# Tuning a nanobody against steroid Delta-isomerase

The target was a steroid Delta-isomerase from Gammaproteobacteria, a type of enzyme that shifts a double bond within a steroid. The site combined helices, strands and loops into a largely hydrophobic surface with some polar side chains, and the binder was a 117-residue nanobody. All structures and binding effects described here were computed, not measured.

Target sequence: MGNARLALEASRLSGQYVEQGNKAAWLDLFADDACVQDPVGVSPLDPEGCGHTGKSAIANFWDTVIAAGDIDFTIVSSHPAGDECANVVKMVNTLAGGITMQLDMVVVYRANDLGKIVSLKAYWDFEAVQQQLS

Starting nanobody: QVQLVESGGGLVQAGDSLRLSCAASGRTLFITEMGWFRQAPGKERERVASIKLYTGRTDYADSVKGRFTISRDNAKRTLYLQMNTLKPEDTAVYYCAALHVDDRRYWGQGTQVTVSS

The two are predicted to dock like this:
């Protein structure tokens, strides 16, 4: 039951593949029915607040959000417990024209017995980020 | 900050098909919706079809339902409009549009579609 170490490893790989722009390797980290909430809750990126469920929706999130800029993804600390790992993350995203966007967030990953991510929850404030870009 | 470039317009006969393409580039983060609009001479610009980027949900004007299909290629940042069973009434300049989360709208320069009887 203690999949915390699997979640920790998956979380580290997730950050690496995001920085590398490696979509295929990143998608392979997820279970077929995984759910990504990024940000958690109702937002313009997730109007119903239900998350991006399944590989097709998660791939779309990569293409529309992750791939839209050049991401520097720094794990400040990792807190594995149960079948999860909560990471404190500092993210800097460089967009076209050299405009930068910064997020300080918590990302919680839950892994199954095969070490695949079944849930990813990123805790950040959409309005705060939007204000940076306005 | 977002550039939209349409292609695929032309002159066709009633009943023919055309496929329009719209390539998006630049700062595309937080574009929430894309779509196709058209404007016939002397008429107001009207929405033809739209797609919500983060959910994939589509919507169509009644006049084109069942004949037109909007789609996108996630990796190429390209929006498509497949137009089947074209009618003279579909003659217009077709514009690609993108809506940003801050309510800014971006427009392409348009591509002419002409359907002869």
């Amino acid at each position: 039951m203690g999949n915390a170490r699997l979640a920790l490893e998956a979380s580290r790989l997730s950050g690496q593949y995001v920085e590398q722009g490696n979509k295929a390797a990143w998608l392979d980290l997820f279970a077929d029915d995984a759910c990504v909430q990024d940000p958690v809750g109702v937002s313009p990126l997730d109007p119903e607040g239900c998350g991006h469920t399944g590989k097709s929706a998660i791939a779309n999130f990569w293409d529309t959000v992750i791939a839209a800029g050049d991401i520097d993804f720094t794990i400040v600390s990792s807190h594995p417990a149960g079948d999860e790992c909560a990471n404190v993350v500092k993210m800097v995203n460089t967009l076209a024209g050299g405009i930068t966007m910064q997020l300080d967030m918590v990302v919680v990953y839950r892994a199954n017995d095969l070490g695949k991510i079944v849930s990813l929850k990123a805790y950040w404030d959409f309005e705060a980020v939007q204000q940076q870009l306005s | 900050q977002v550039q939209l470039v349409e292609s695929g317009g032309g002159l066709v006969q009633a009943g023919d098909s055309l496929r329009l393409s719209c390539a998006a580039s630049g700062r595309t983060l937080f574009i929430t919706e894309m779509g196709w609009f058209r404007q016939a001479p002397g008429k107001e610009r009207e929405r033809v079809a739209s797609i919500k980027l983060y959910t994939g949900r589509t919507d169509y004007a009644d006049s084109v339902k069942g004949r037109f299909t909007i789609s996108r290629d996630n990796a190429k940042r390209t929006l498509y409009l497949q137009m089947n069973t074209l009618k003279p009434e579909d003659t217009a300049v077709y514009y690609c549009a993108a809506l940003h989360v801050d309510d800014r709208r971006y427009w392409g320069q348009g591509t002419q579609v002409t359907v002869s009887s």

Numbering runs sequentially along each chain, without an antibody scheme. In the starting model, the nanobody's first binding loop, CDR1, lay across a nonpolar patch that included target Val65, Leu95, Met101 and Phe126. CDR2 met the target around Leu45, Pro47 and Asn60, while CDR3 reached target Pro44, Phe126 and Gln130. The nanobody's framework joined in through Arg72, Asn74 and Arg77.

Each candidate carried one edit to the template, meaning the best design so far, and was compared with it.

## 1. L29A

On this prediction, L29A in CDR1 would make binding far weaker. Binder Leu29 had nestled among target Val65, Ala68, Leu95 and Met101, and with alanine the nanobody could not be placed reliably. A lone methyl group probably left too much of that hydrophobic patch uncovered. The starting design remained the template.

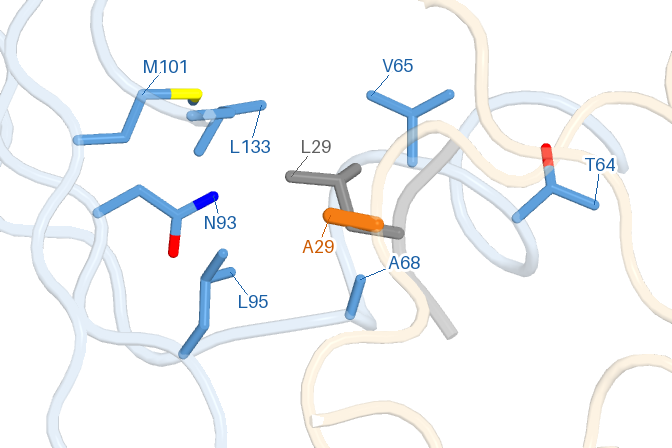
L29A, with the old side chain in gray, the new one in orange and target residues, including Val65, Ala68, Leu95 and Met101, in blue. Only one of the repeated predictions is pictured each time, with dashes for its possible hydrogen bonds; some don't hold up in repeat predictions, and the text doesn't count them.

## 2. R104Y

R104Y modified CDR3, and the nanobody's predicted affinity fell sharply. Binder Arg104 had made no consistent contact with the target, yet the tyrosine version had no dependable binding position. The contacts did not explain the loss, and the edit was dropped.

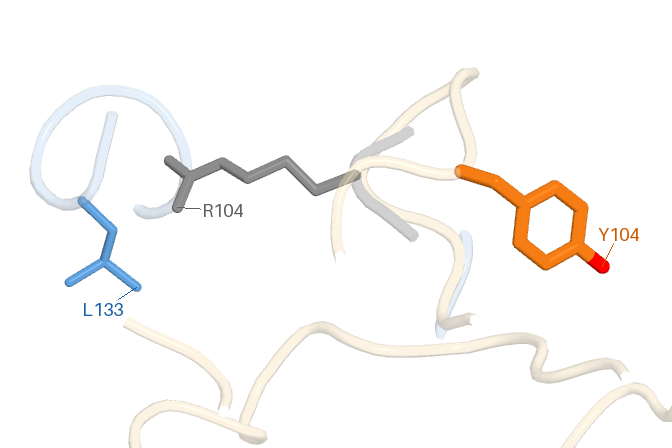
R104Y, shown with target Leu133.

## 3. D102T

Basically, D102T pushed modelled binding far downward. Binder Asp102, in CDR3, had only grazed target Gln130, and threonine left the arrangement of the complex uncertain. So light a contact hardly accounted for the result, though the aspartate may have helped shape its own loop. It stayed in the template.

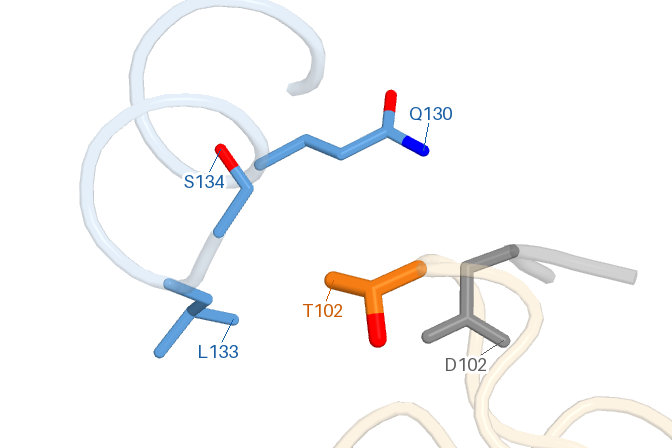
D102T, shown with target Gln130, Leu133 and Ser134.

## 4. L53N

A note on L53N: predicted binding went up. Both leucine and asparagine at this CDR2 position hydrogen-bonded to target Asn60 through their backbone, so that link survived the swap. Elsewhere, binder Asn74 gained a contact with target Thr64.

A polar amide may have suited this polar part of the site better than leucine did, or let the neighboring framework settle closer. This candidate became the template.

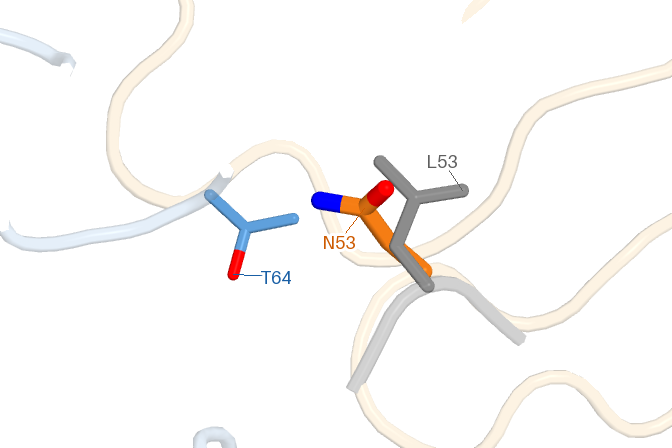
L53N, shown with target Thr64.

## 5. R27L

By this prediction, R27L would weaken binding greatly. In the template, Arg27 of CDR1 rested against target Leu95, but with leucine no convincing complex emerged. Arginine offers a long nonpolar stem and a charged tip that can stay in water, a combination that may have mattered more here than hydrophobicity alone. The arginine was kept.

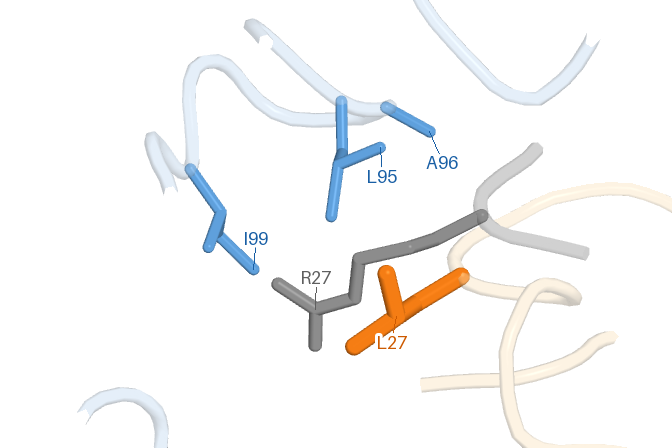
R27L, shown with target Leu95, Ala96 and Ile99.

## 6. V101Q

With V101Q the nanobody changed in CDR3, and its computed affinity dropped steeply. Binder Val101 had sat against target Pro44, Phe126 and Gln130, whereas the glutamine candidate found no clear docking position. The proline and phenylalanine rings probably favored a compact hydrocarbon over a longer, polar side chain. The template was unchanged.

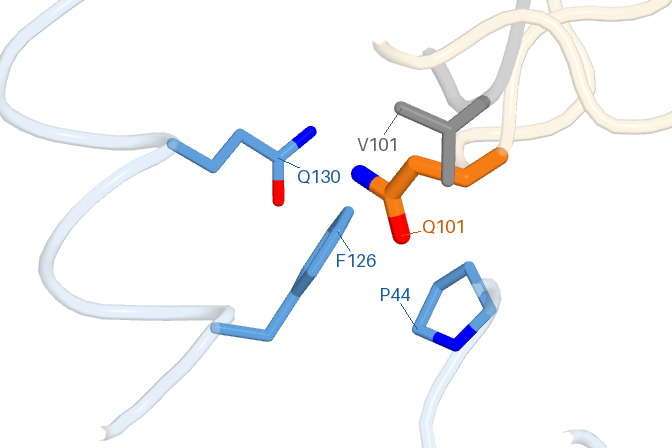
V101Q, shown with target Pro44, Phe126 and Gln130.

## 7. L29F

In short, L29F drove expected binding a long way down. Binder Leu29 had still been lodged among target Val65, Ala68, Leu95 and Met101, and phenylalanine made the nanobody's placement doubtful. Together with the alanine result, this suggested that the patch selected for size and shape as well as greasiness. Leucine stayed.

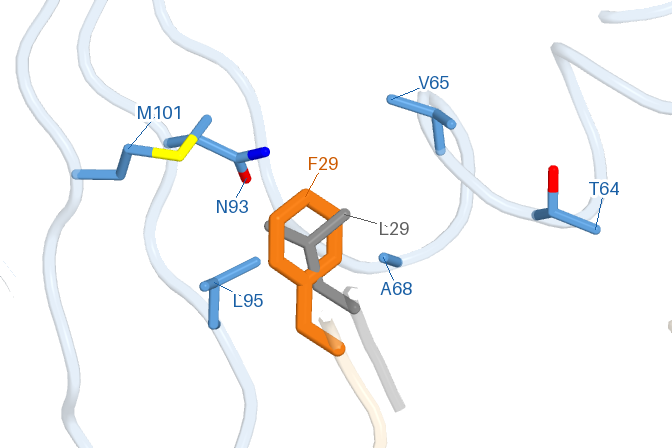
L29F, shown with target Val65, Ala68, Leu95 and Met101.

## 8. Y54N

As for Y54N, predicted binding went down heavily. Tyr54 in CDR2 had leaned on target Leu45, Thr64 and Val65, bridging a loop and a helix. The asparagine version gave no trustworthy bound structure, plausibly because a small amide could not cover the same surface as an aromatic ring. The edit was discarded.

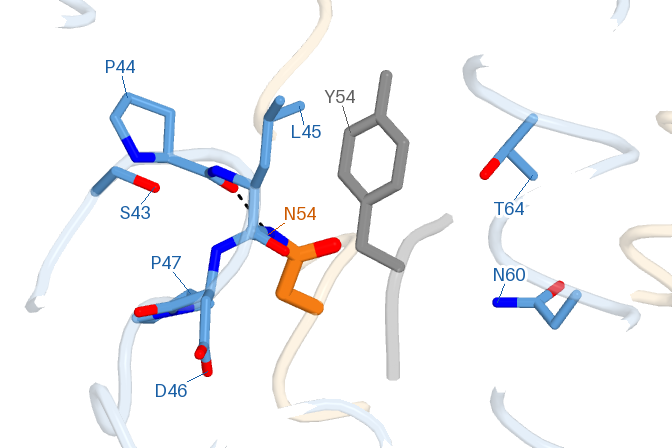
Y54N, shown with target residues including Leu45, Pro47, Asn60 and Thr64.

## 9. R105Y

On this prediction, R105Y would make binding stronger. Neither arginine nor tyrosine at this CDR3 position kept up a contact with the target. The visible change was at binder Asn74, which gained a hydrogen bond to target Asp63 and stopped touching target Thr64.

The benefit was presumably indirect, and the contacts did not reveal how it arose. The template now carried L53N/R105Y.

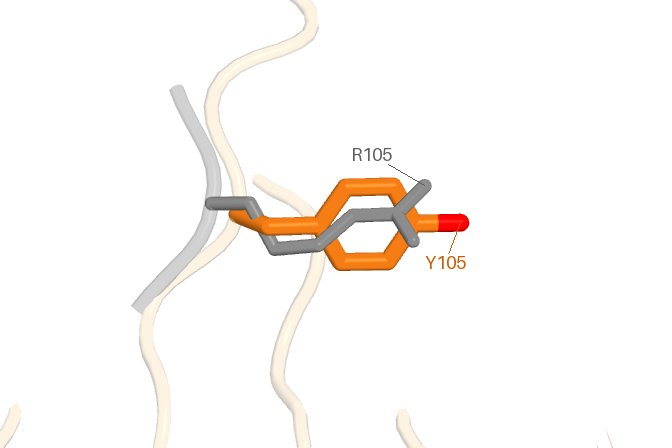
R105Y, with no target residue near enough to be drawn.

## 10. T32I

T32I altered CDR1, and the nanobody's modelled affinity fell. Threonine and isoleucine both merely brushed target Pro44, so the extra hydrocarbon bought no new packing. Meanwhile, the hydrogen bond between binder Asn74 and target Asp63 disappeared, which may have contributed to the decline. Threonine was retained.

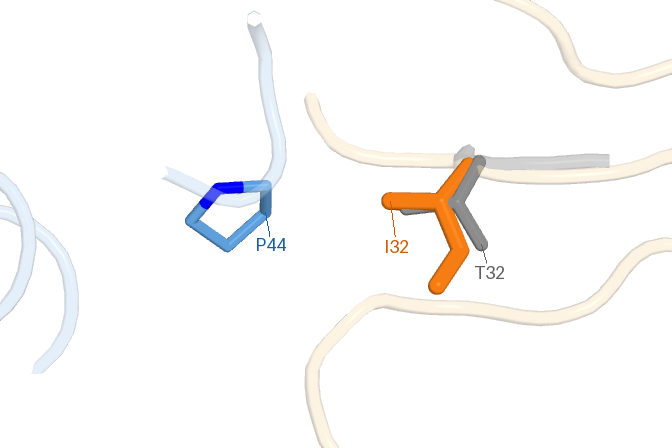
T32I, shown with target Pro44.

## 11. R27V

Put simply, R27V pushed predicted binding sharply downward. In this template, binder Arg27 touched target Leu95 and Ala96 and hydrogen-bonded to the latter's backbone. Valine preserved the packing but lost the bond. Binder Phe30 also parted from target Leu45 and Val129, and binder Asn53 from target Thor64.

Alongside the leucine result, this suggested that a shorter, purely nonpolar side chain could not keep CDR1 seated as arginine did. The edit was not carried forward.

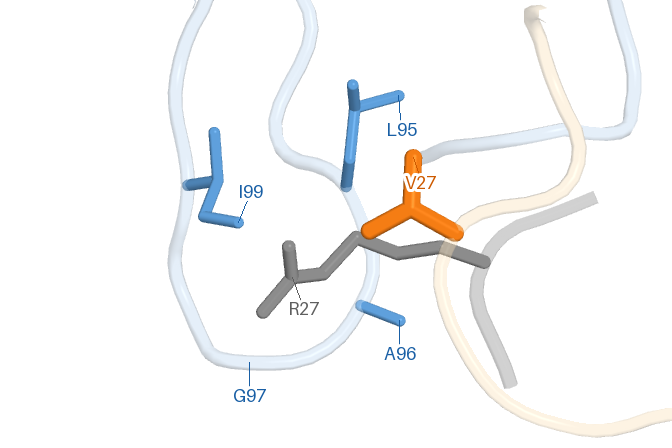
R27V, shown with target Leu95, Ala96, Gly97 and Ile99.

## 12. L29Y

A note on L29Y: computed binding went down by a wide margin. The fit of binder Leu29 against target Val65, Ala68, Leu95 and Met101 gave way to an uncertain complex. Tyrosine likely shared phenylalanine's problem of bulk, while also bringing a hydroxyl into nonpolar surroundings. The template kept its leucine.

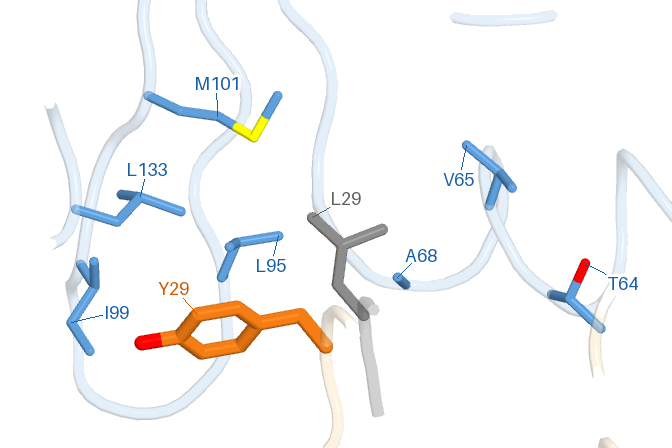
L29Y, shown with target residues including Val65, Ala68, Leu95 and Met101.

## 13. F30I

According to the prediction, F30I would make binding much weaker. Phe30 in CDR1 had spanned target Leu45, Phe126, Val129 and Leu133, and with isoleucine no reliable binding mode appeared. Isoleucine is also hydrophobic, but it is shorter and branches near the backbone, so it probably lacked the ring's reach and flat face. Phenylalanine stayed.

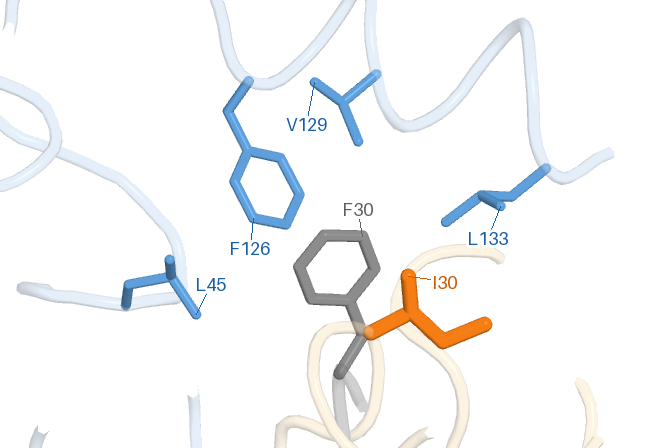
F30I, shown with target Leu45, Phe126, Val129 and Leu133.

## 14. T55F

Through T55F the nanobody gained a ring in CDR2, and its expected affinity fell steeply. Binder Thr55 had rested on target Pro47, while the edited nanobody had no well-defined position on the target. Aromatic rings often pack well on proline, but there may have been too little room for one at this position. The edit was set aside.

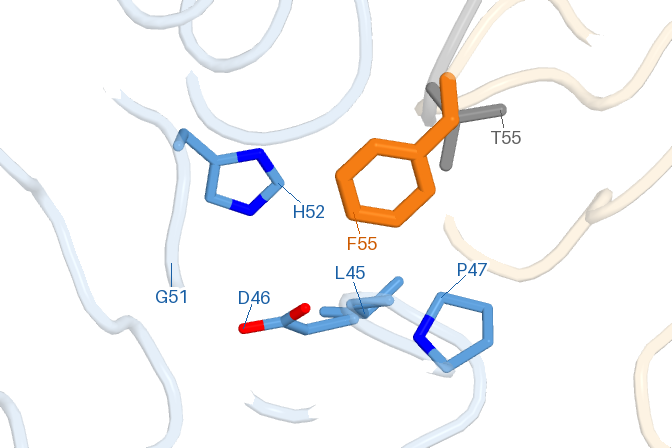
T55F, shown with target Leu45, Asp46, Pro47, Gly51 and His52.

## 15. K52Y

Basically, K52Y pushed predicted binding upward. Lys52 in CDR2 had lacked any lasting contact with the target. Tyrosine lay against target Pro47 and hydrogen-bonded to the backbone of target Pro44, although binder Asn53 lost its contact with target Thor64.

Tyrosine seemed well matched to this target loop, offering a ring for the proline and a hydroxyl for the backbone. The edit joined L53N/R105Y in the template.

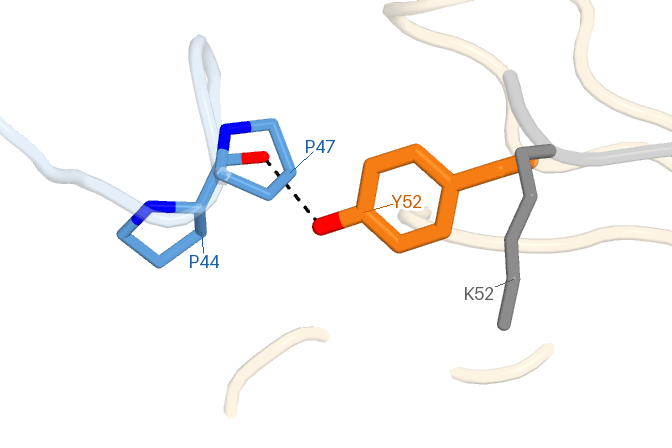
K52Y, shown with target Pro44 and Pro47.

## 16. N53G

As for N53G, modelled binding went far down. Binder Asn53 had hydrogen-bonded to target Asn60 through its backbone, which glycine could do in principle, yet the candidate could not be docked with any certainty. Since both leucine and asparagine had supported that bond, glycine's flexibility may have loosened the loop presenting it. Asparagine was kept.

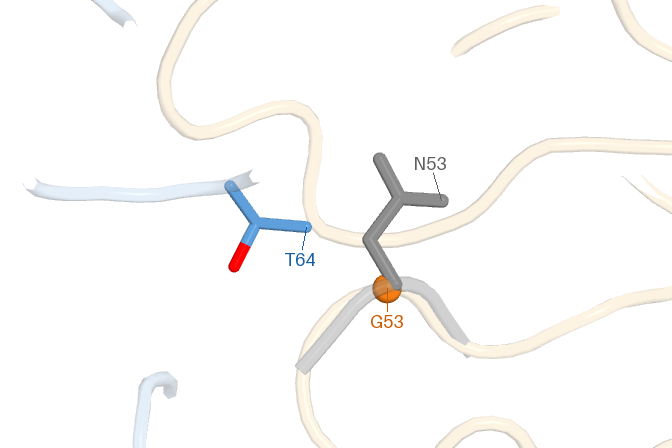
N53G, laid onto the earlier design's pose and shown with target Thr64.

## 17. L29F

On this prediction, L29F, now made in the K52Y/L53N/R105Y template, would leave binding far weaker. Phenylalanine kept leucine's contacts with target Ala68, Leu95 and Met101 but lost target Val65. Binder Arg27 also came away from target Leu95, and binder Phe30 from target Leu45 and Val129. The larger ring appeared to fit only at its neighbors' expense, and the template stood.

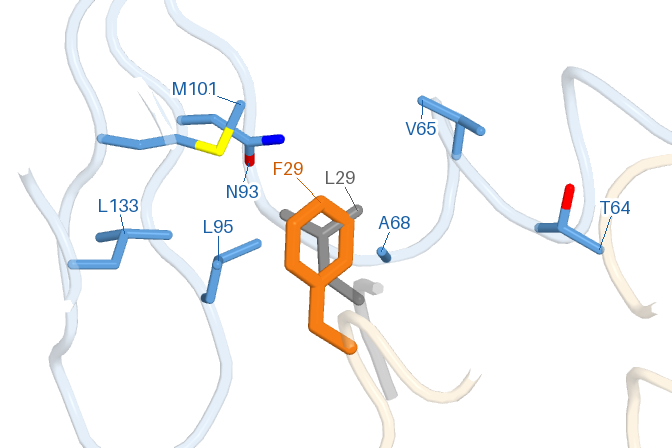
L29F, shown with target residues including Val65, Ala68, Leu95, Met101 and Leu133.

## The resulting design

The best design overall was K52Y/L53N/R105Y. It was predicted to bind far better than the starting nanobody, and its interface was modelled with confidence.

Final sequence: QVQLVESGGGLVQAGDSLRLSCAASGRTLFITEMGWFRQAPGKERERVASIYNYTGRTDYADSVKGRFTISRDNAKRTLYLQMNTLKPEDTAVYYCAALHVDDRYYWGQGTQVTVSS

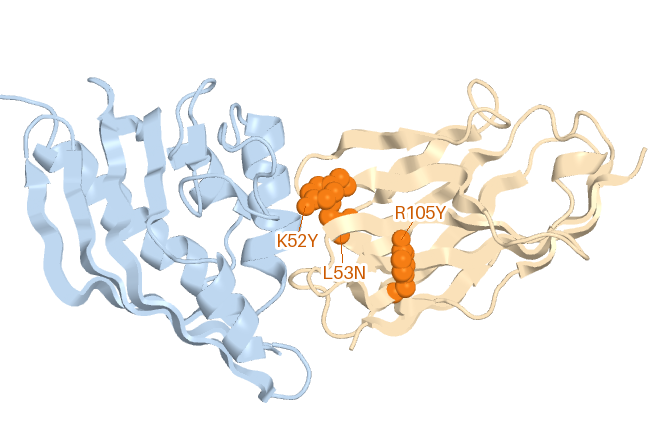
The whole final complex, with the target in pale blue, the binder in pale orange and the K52Y/L53N/R105Y side chains as orange spheres.

## What this target wants from a binder

The predictions favored closely fitted hydrophobic contacts. Binder Leu29 suited the patch around target Val65 and Leu95, and binder Phe30 the surface around target Phe126 and Val129. The nanobody's aromatic Tyr54 covered target Leu45, Thr64 and Val65, its compact Val101 met target Pro44 and Phe126, and its long, polar-tipped Arg27 lay beside target Leu95 and Ala96.

Around that core, they favored tyrosine at binder position 52 to engage target Pro44 and Pro47, asparagine at binder position 53 and a small threonine at 55. Hydrogen bonds from the CDR2 backbone and framework Arg72 and Asn74 converged on target Asn60, with binder Asn74 also reaching target Asp63. Tyrosine was preferred at binder position 105 despite having no steady contact.

On the binder, the predictions argued against shrinking Leu29 or making it aromatic, removing the rings at 30 or 54, and putting shorter nonpolar residues at 27. They also disfavored isoleucine at 32, glycine at 53, phenylalanine at 55 and glutamine at 101. Finally, the large predicted losses from D102T and R104Y cautioned against treating a CDR3 residue as free to change just because it makes little contact with the target.